# Side-chain requirements of a minibinder against uroporphyrin-III C-methyltransferase

The site considered here on uroporphyrin-III C-methyltransferase poses a problem of mixed chemistry. Its helices present leucine, cysteine and tyrosine side chains among amides and charged groups, and an adjoining loop combines glycine and proline with basic residues. A binder must cover the nonpolar surface without leaving polar groups stripped of both water and partners. Every structure and binding effect described below is a prediction from computation, not a measurement.

The target sequence is: MAVVIKRVYEPASRADGTRVLVDRLWPRDLSKASAALDEWLRDLAPSDELRRWYHARPGEWVKFRQKYLKELSHPEAETALCRLYQFANKRKRLTLLFASKNETRNNAVVLKELLDGTRKPPTGTGPSGASATRQRAAAVRRR

The starting design, a 75-residue minibinder, is: NEEERKKERMYKLFVRFLRAYLEEDAEELKRVRREYYRILRRTNEENKRWFNRTMGGFMEEGREKIKELEAARAQ

Modelled complex:
């Protein structure tokens, strides 16, 4: 898999490839040396408003995804999202780093879903597999 | 170079796609899909595979979304 997510507090490894932090706030109690980041893409992170909204409502995963995708569709996120795709298109692995203890329902998960390309926007209902043979052939062949 | 510029255009186009999809803008979805395939046809094979893998499914969901939106209008 070319794109993985990992808690920023886990030890850095050469196997991580390009290490990109996707949170807005610097992780507590972590030195820059220990983090060993290649890039900090703050502008991809949820807004402070959305982060606070979700913190108060941790069960609202589906709504968080919808709100975050909406933020990512705005012009202020465009440069950072383009940069993210540029990292993902390199031969090296891309590791998205996050601080949250919730490893399955966080912003890095949403970004990985976009980069994997097999997910529809959160409001869609049809499976992607009902579509063009070309897209399915590409998915079967390689990620 | 030229292939890198095509990639940058495609990434910006994907941001437009996300917005059009979430806003349910059928006409913009049609415009984005047309431009996607125009770029795809002119791109080298390595980048074609990359775009198909990362964006192809979203473009098909866009096609289905357009059909849904147009069907709702025809009622």
């Amino acid at each position: 898999m070319a794109v993985v997510i990992k808690r920023v507090y886990e030890p850095a490894s050469r196997a991580d490839g390009t290490r990109v932090l996707v949170d807005r706030l610097w992780p507590r109690d972590l030195s820059k040396a220990s983090a060993a980041l290649d890039e900090w893409l703050r502008d991809l992170a949820p807004s402070d408003e959305l982060r606070r909204w979700y913190h108060a409502r941790p069960g609202e995963w589906v709504k968080f995804r919808q709100k975050y995708l909406k933020e990512l569709s705005h012009p202020e996120a465009e440069t950072a999202l383009c940069r993210l795709y540029q990292f993902a298109n390199k031969r090296k692995r891309l590791t998205l780093l996050f601080a949250s203890k919730n490893e399955t329902r966080n912003n890095a998960v949403v970004l990985k879903e976009l980069l994997d390309g097999t997910r529809k926007p959160p409001t869609g209902t049809g499976p992607s597999g009902a579509s063009a043979t070309r897209q399915r052939a590409a998915a079967v062949r390689r990620r | 170079n030229e292939e890198e510029r095509k990639k940058e255009r495609m990434y910006k186009l994907f941001v437009r796609f996300l917005r059009a999809y979430l806003e349910e803008d059928a006409e913009e979805l049609k415009r984005v899909r047309r431009e996607y395939y125009r770029i795809l046809r002119r791109t080298n094979e390595e980048n074609k595979r990359w775009f198909n893998r990362t964006m192809g499914g979203f473009m098909e969901e866009g096609r289905e979304k357009i059909k849904e939106l147009e069907a709702a209008r025809a009622q």

Initially, binder helix 1 lies mainly against the target's helices, while helix 3 reaches target A88, N89, L114 and the loop from G117 to P121. Each mutant is made from the running best and compared with it.

## 1. Y21I

Y21I, in helix 1, scores far below the starting design. The tyrosine rests against target P121, whereas the isoleucine mutant cannot be placed reliably on the target. Aromatic rings stack well on proline, and a shorter, branched side chain may be unable to reproduce that fit.

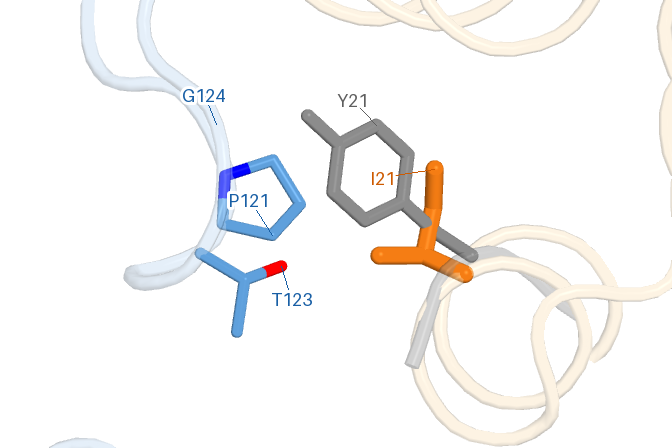
Y21I laid onto the earlier pose, with the old side chain in gray, the new one in orange and target P121, T123 and G124 in blue. Throughout, dashed lines are the polar contacts of just the one model drawn; the text goes by what most predictions agree on, which may be fewer bonds.

## 2. R19Y

The helix 1 mutant R19Y also scores far below the start. Arginine donates a hydrogen bond to the backbone of target S73, and with tyrosine no dependable binding arrangement emerges. A rigid ring plausibly cannot bring its donor to where the flexible arginine reaches.

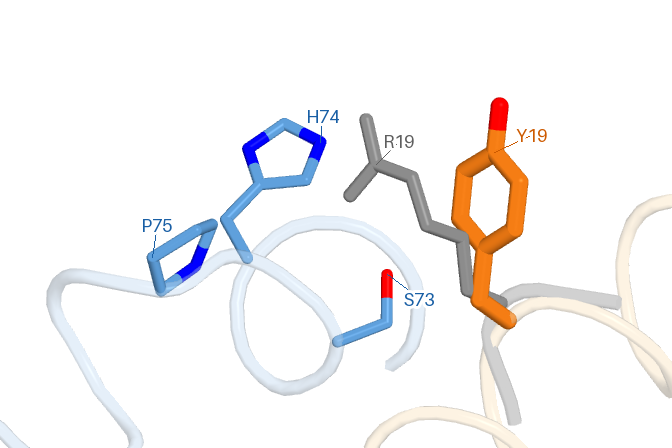
R19Y beside target S73, H74 and P75.

## 3. F58E

With F58E, in helix 3, the design scores far below the start. Phenylalanine lies against target L114, G117, R119, K120 and P121, while the mutant's placement is uncertain. Although the basic residues might seem to invite a carboxylate, this position probably needs to cover their aliphatic portions and the nearby leucine.

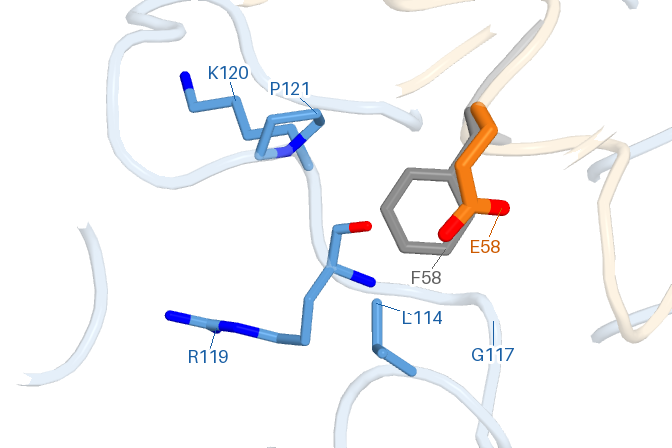
F58E laid onto the earlier pose, with target L114, G117, R119, K120 and P121.

## 4. Y11I

Y11I scores about level with the start and is not retained. This helix 1 tyrosine contacts target C82, Y85 and Q86. Isoleucine keeps C82 and Y85, and the binder shifts, with its L22 now meeting target T123. A sizeable aliphatic group apparently can stand in for the ring in this background.

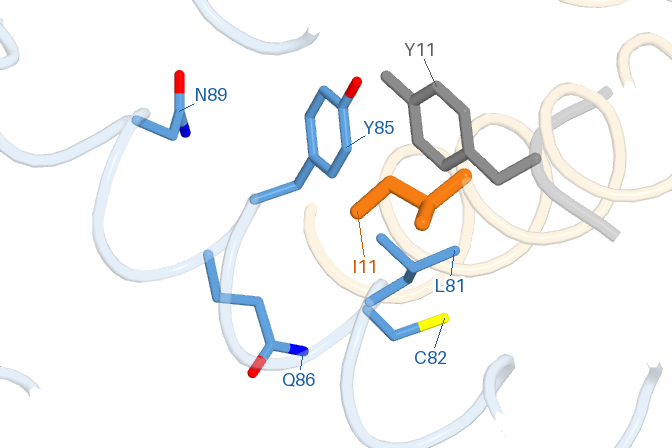
Y11I among target L81, C82, Y85, Q86 and N89.

## 5. K67A

K67A scores above the start and becomes the running best. Neither lysine nor alanine at this helix 3 position makes a persistent contact with the target, so the contacts do not explain the gain. Alanine's high helix propensity may steady the binder itself.

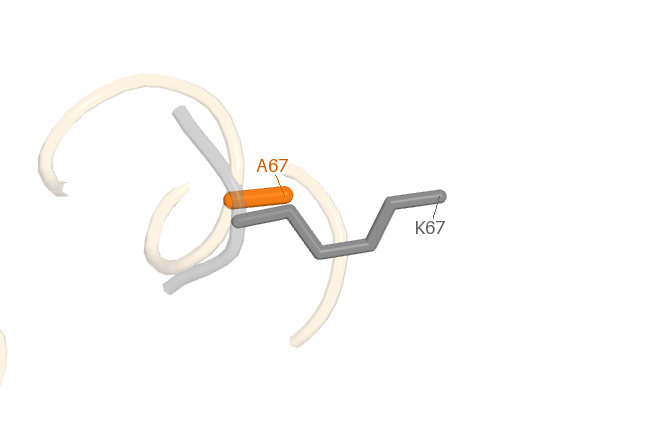
K67A, with no target residue near enough to be drawn.

## 6. T54V

Made on the K67A background, T54V scores far below the running best. This helix 3 threonine only grazes target Y85, L114, L115 and G117, and valine brushes the same residues except Y85. Elsewhere, binder L18 gains target S73 and binder V15 loses target E78. These modest changes hardly account for the drop, though the similar size of the side chains suggests that the hydroxyl matters.

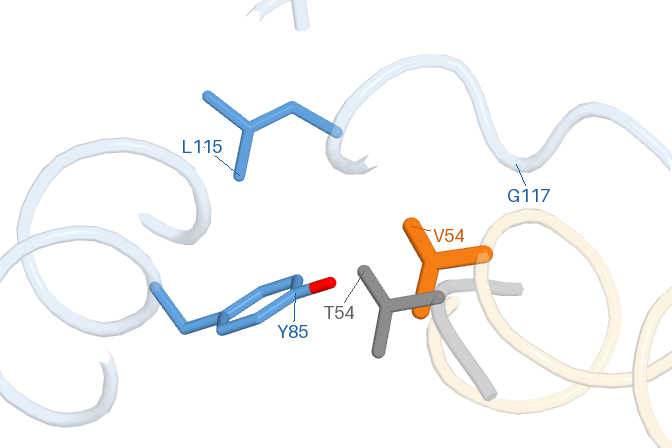
T54V near target Y85, L115 and G117.

## 7. Y11T

The Y11T mutant scores far below the running best. Threonine keeps target C82 and Y85 but not Q86, while binder R19 regains its hydrogen bond to the backbone of target S73. Isoleucine also gives up Q86 and is tolerated, so the likelier cause is that the smaller, more polar threonine covers this patch poorly.

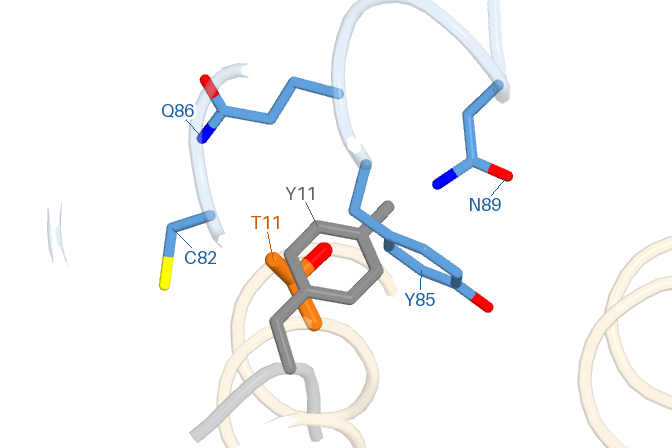
Y11T with target C82, Y85, Q86 and N89.

## 8. E61I

E61I, in helix 3, scores below the running best. The glutamate, which meets target K120 in the starting design, has no lasting partner in this background, whereas isoleucine lies against target R119 and K120. The added contact may be worth less than a negative charge near this basic loop.

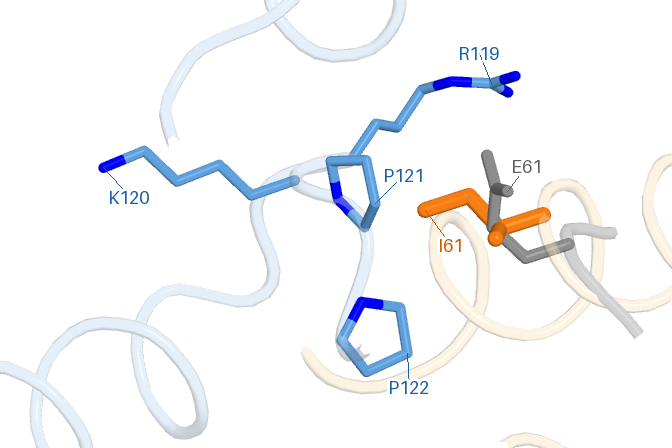
E61I alongside target R119, K120, P121 and P122.

## 9. F58P

The substitution F58P scores far below the running best. Phenylalanine here covers target L114 and G117, and the proline mutant yields no trustworthy complex. Proline removes both the aromatic surface and a backbone hydrogen-bond donor, so it probably distorts helix 3 as well.

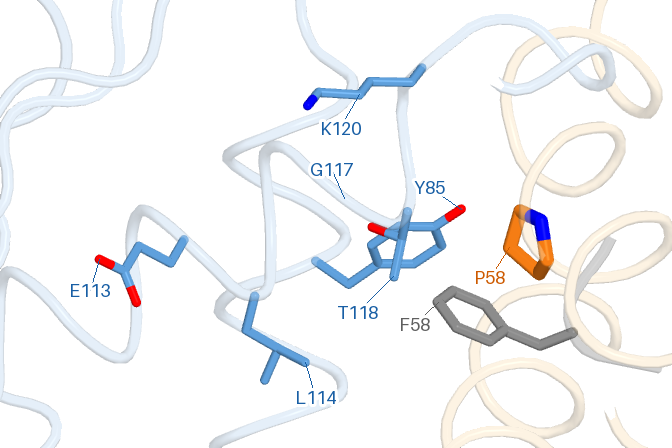
F58P with target Y85, E113, L114, G117, T118 and K120.

## 10. E61K

Reversing a charge with E61K gives a mutant that scores far below the running best. The glutamate has no stable contact to lose, yet with lysine the binder's position becomes unresolved. Repulsion from target R119 and K120 is a reasonable inference, consistent with the milder cost of neutral isoleucine.

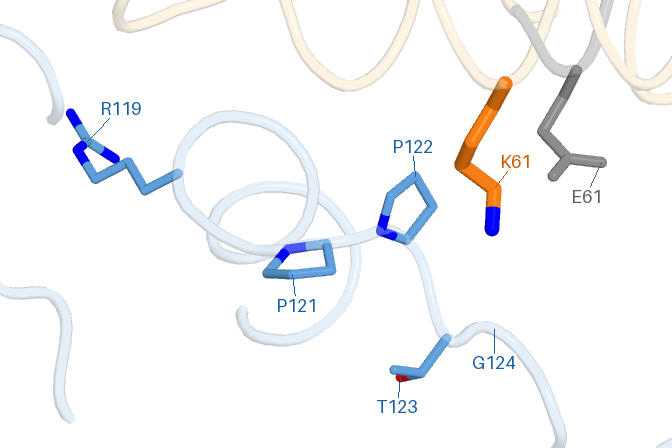
E61K near target R119, P121, P122, T123 and G124.

## 11. L22M

L22M, in helix 1, scores below the running best. Leucine sits against target L69 and K70, whereas methionine merely skims target Q66. The hydrogen bond from binder R19 to the backbone of target S73 reappears without making up the difference. Methionine is also hydrophobic, but its flexible, unbranched chain seems to fit this surface less well.

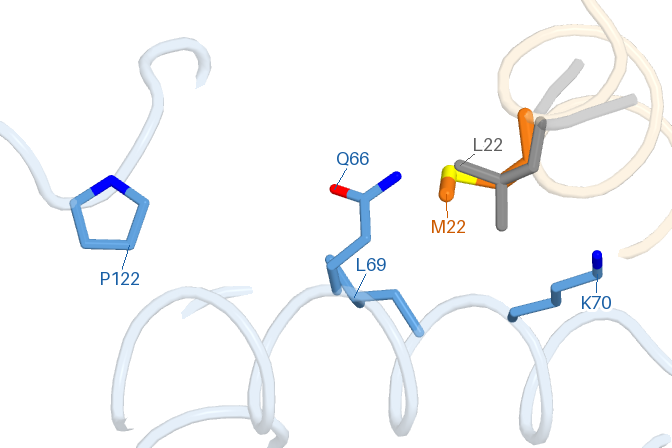
L22M with target Q66, L69, K70 and P122.

## 12. E8M

E8M scores far above the running best and is carried forward with K67A. This helix 1 glutamate scarcely reaches target C82, while methionine settles against both C82 and Q86. A pliable nonpolar chain probably suits the cysteine better than a carboxylate that prefers water.

Changes elsewhere may contribute. Binder Y11 gains a hydrogen bond to target N89, binder E46 forms a salt bridge with target R91, and binder W50 meets target Y85, although binder K12 leaves target E78.

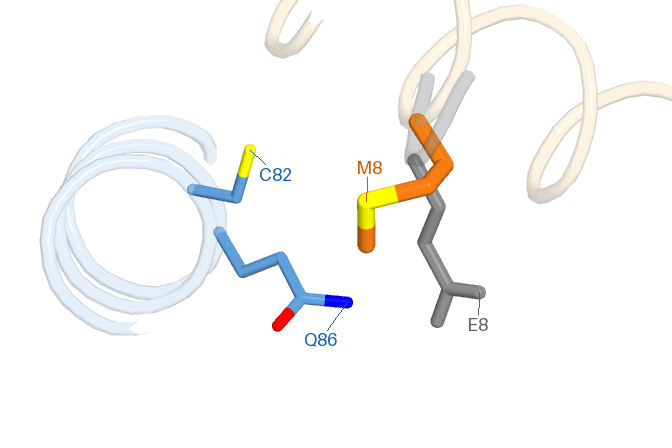
E8M beside target C82 and Q86.

## 13. F58L

On the E8M/K67A background, F58L scores far below the running best. Phenylalanine contacts target L114, G117 and R119, but leucine holds no consistent contact. The binder shifts, its W50 losing target A88 and its R19 meeting target S73. Taken with glutamate and proline, this suggests that the position needs the reach and flat face of a ring as well as hydrophobicity.

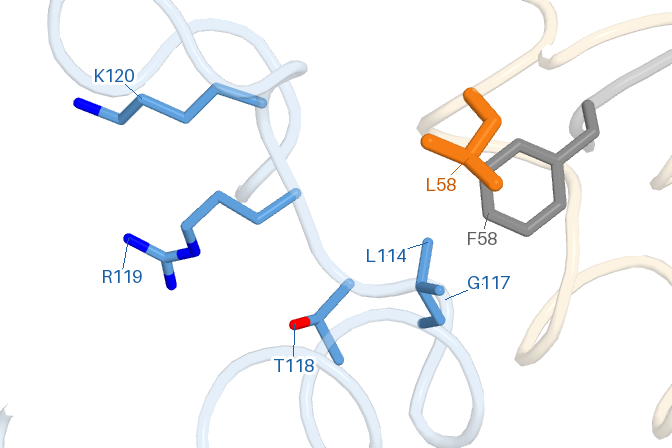
F58L with target L114, G117, T118, R119 and K120.

## 14. W50F

W50F, in helix 3, scores above the running best and joins E8M/K67A. Tryptophan contacts target M1, Y85, A88 and N89, and phenylalanine retains all but M1. The pose adjusts, and binder N47 gains a hydrogen bond to target N89. The smaller ring may let helix 3 seat more comfortably while preserving aromatic contact.

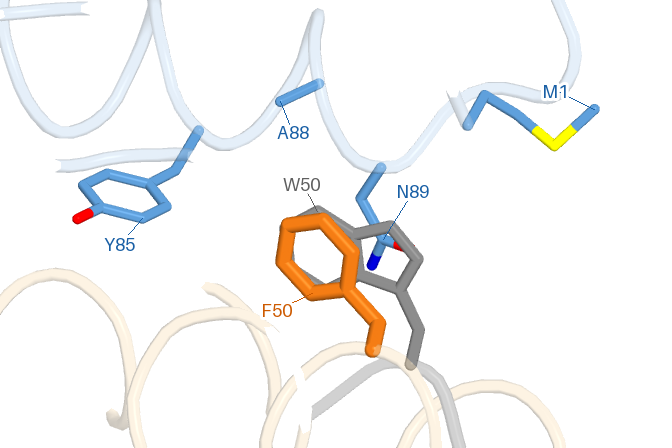
W50F among target M1, Y85, A88 and N89.

## 15. E61V

E61V scores about the same as the running best, now E8M/W50F/K67A, and is not kept. Glutamate lightly touches target T118 and T133, while valine lies against target R119 and P121 in a shifted pose. As with isoleucine, new nonpolar contact brings no net gain, perhaps because it costs the negative charge. The differing backgrounds prevent a direct ranking of valine and isoleucine.

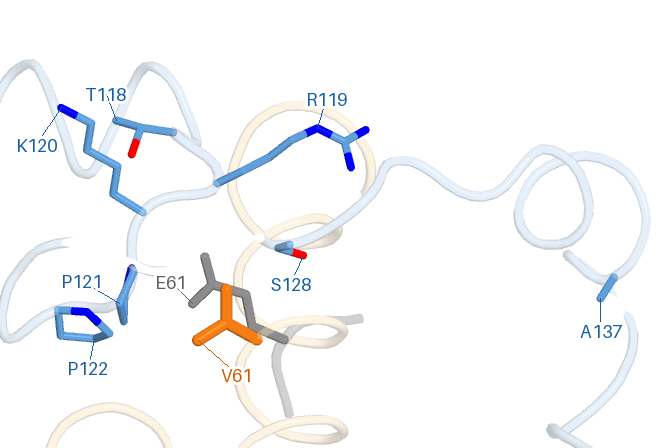
E61V with nearby target residues, including T118, R119, K120 and P121.

## 16. Y11T

Repeated on E8M/W50F/K67A, Y11T again scores far below the running best. Threonine contacts target L81, C82 and Y85 but lacks the tyrosine's contact with Q86 and hydrogen bond to N89. As the pose moves, binder M8, V15 and E46 lose target Q86, L81 and R91, respectively, while binder K7 and K12 gain target N89 and E78. Since threonine also does poorly before the tyrosine's hydrogen bond exists, inadequate nonpolar bulk remains the likelier shared cause.

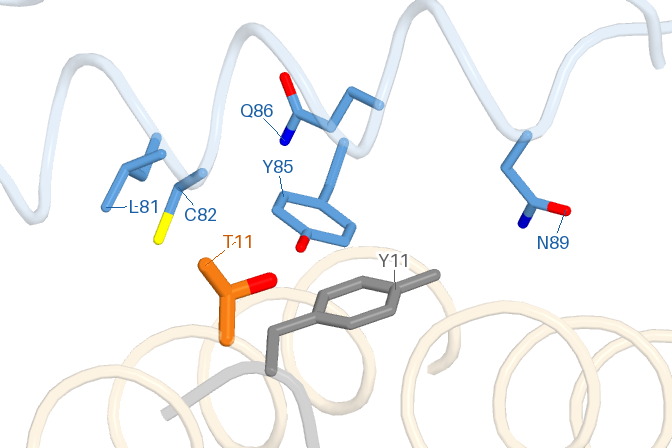
Y11T beside target L81, C82, Y85, Q86 and N89.

## 17. L22F

The L22F mutant scores on a par with the running best, so leucine stays. Phenylalanine preserves the contacts with target L69 and K70, although the pose shifts. Alongside the methionine result, this suggests that covering those residues matters more than whether the side chain is aliphatic or aromatic.

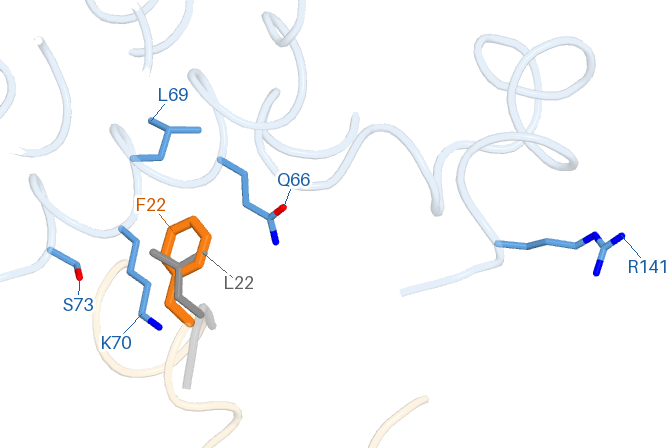
L22F with target Q66, L69, K70, S73 and R141.

## The resulting design and the demands of the site

The best design overall is E8M/W50F/K67A, which scores far above the start and has a confidently predicted interface.

Its sequence is: NEEERKKMRMYKLFVRFLRAYLEEDAEELKRVRREYYRILRRTNEENKRFFNRTMGGFMEEGREKIAELEAARAQ

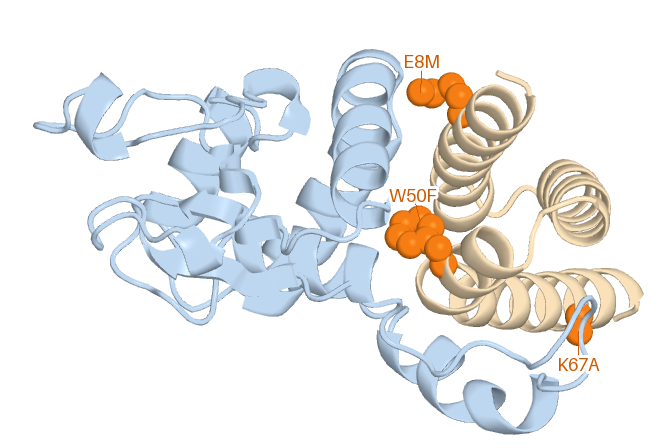
The final complex, with the target in pale blue, the binder in pale orange and the E8M/W50F/K67A side chains as orange spheres.

On binder helix 1, the predictions favor nonpolar cover for the target surface around C82, Y85 and Q86. This means methionine at position 8 and tyrosine at 11, where isoleucine is tolerated in the starting background. Position 22 suits leucine or phenylalanine against target L69 and K70. Binder F14, V15 and L18, with M55 in helix 3, extend this face, although no mutant tests them.

On helix 3, the predictions favor phenylalanine at 50, against target Y85, A88 and N89, and at 58, against target L114 and G117. Modelled hydrogen bonds from binder Y11 and N47 to target N89, and a salt bridge from binder E46 to target R91, supply polar partners. Away from the interface, alanine is preferred to lysine at 67.

The same predictions favor keeping binder R19, Y21 and T54, each tested against a single alternative. They disfavor threonine at 11, methionine at 22, loss of the ring at 58, and isoleucine or especially lysine at 61, beside the target's basic loop.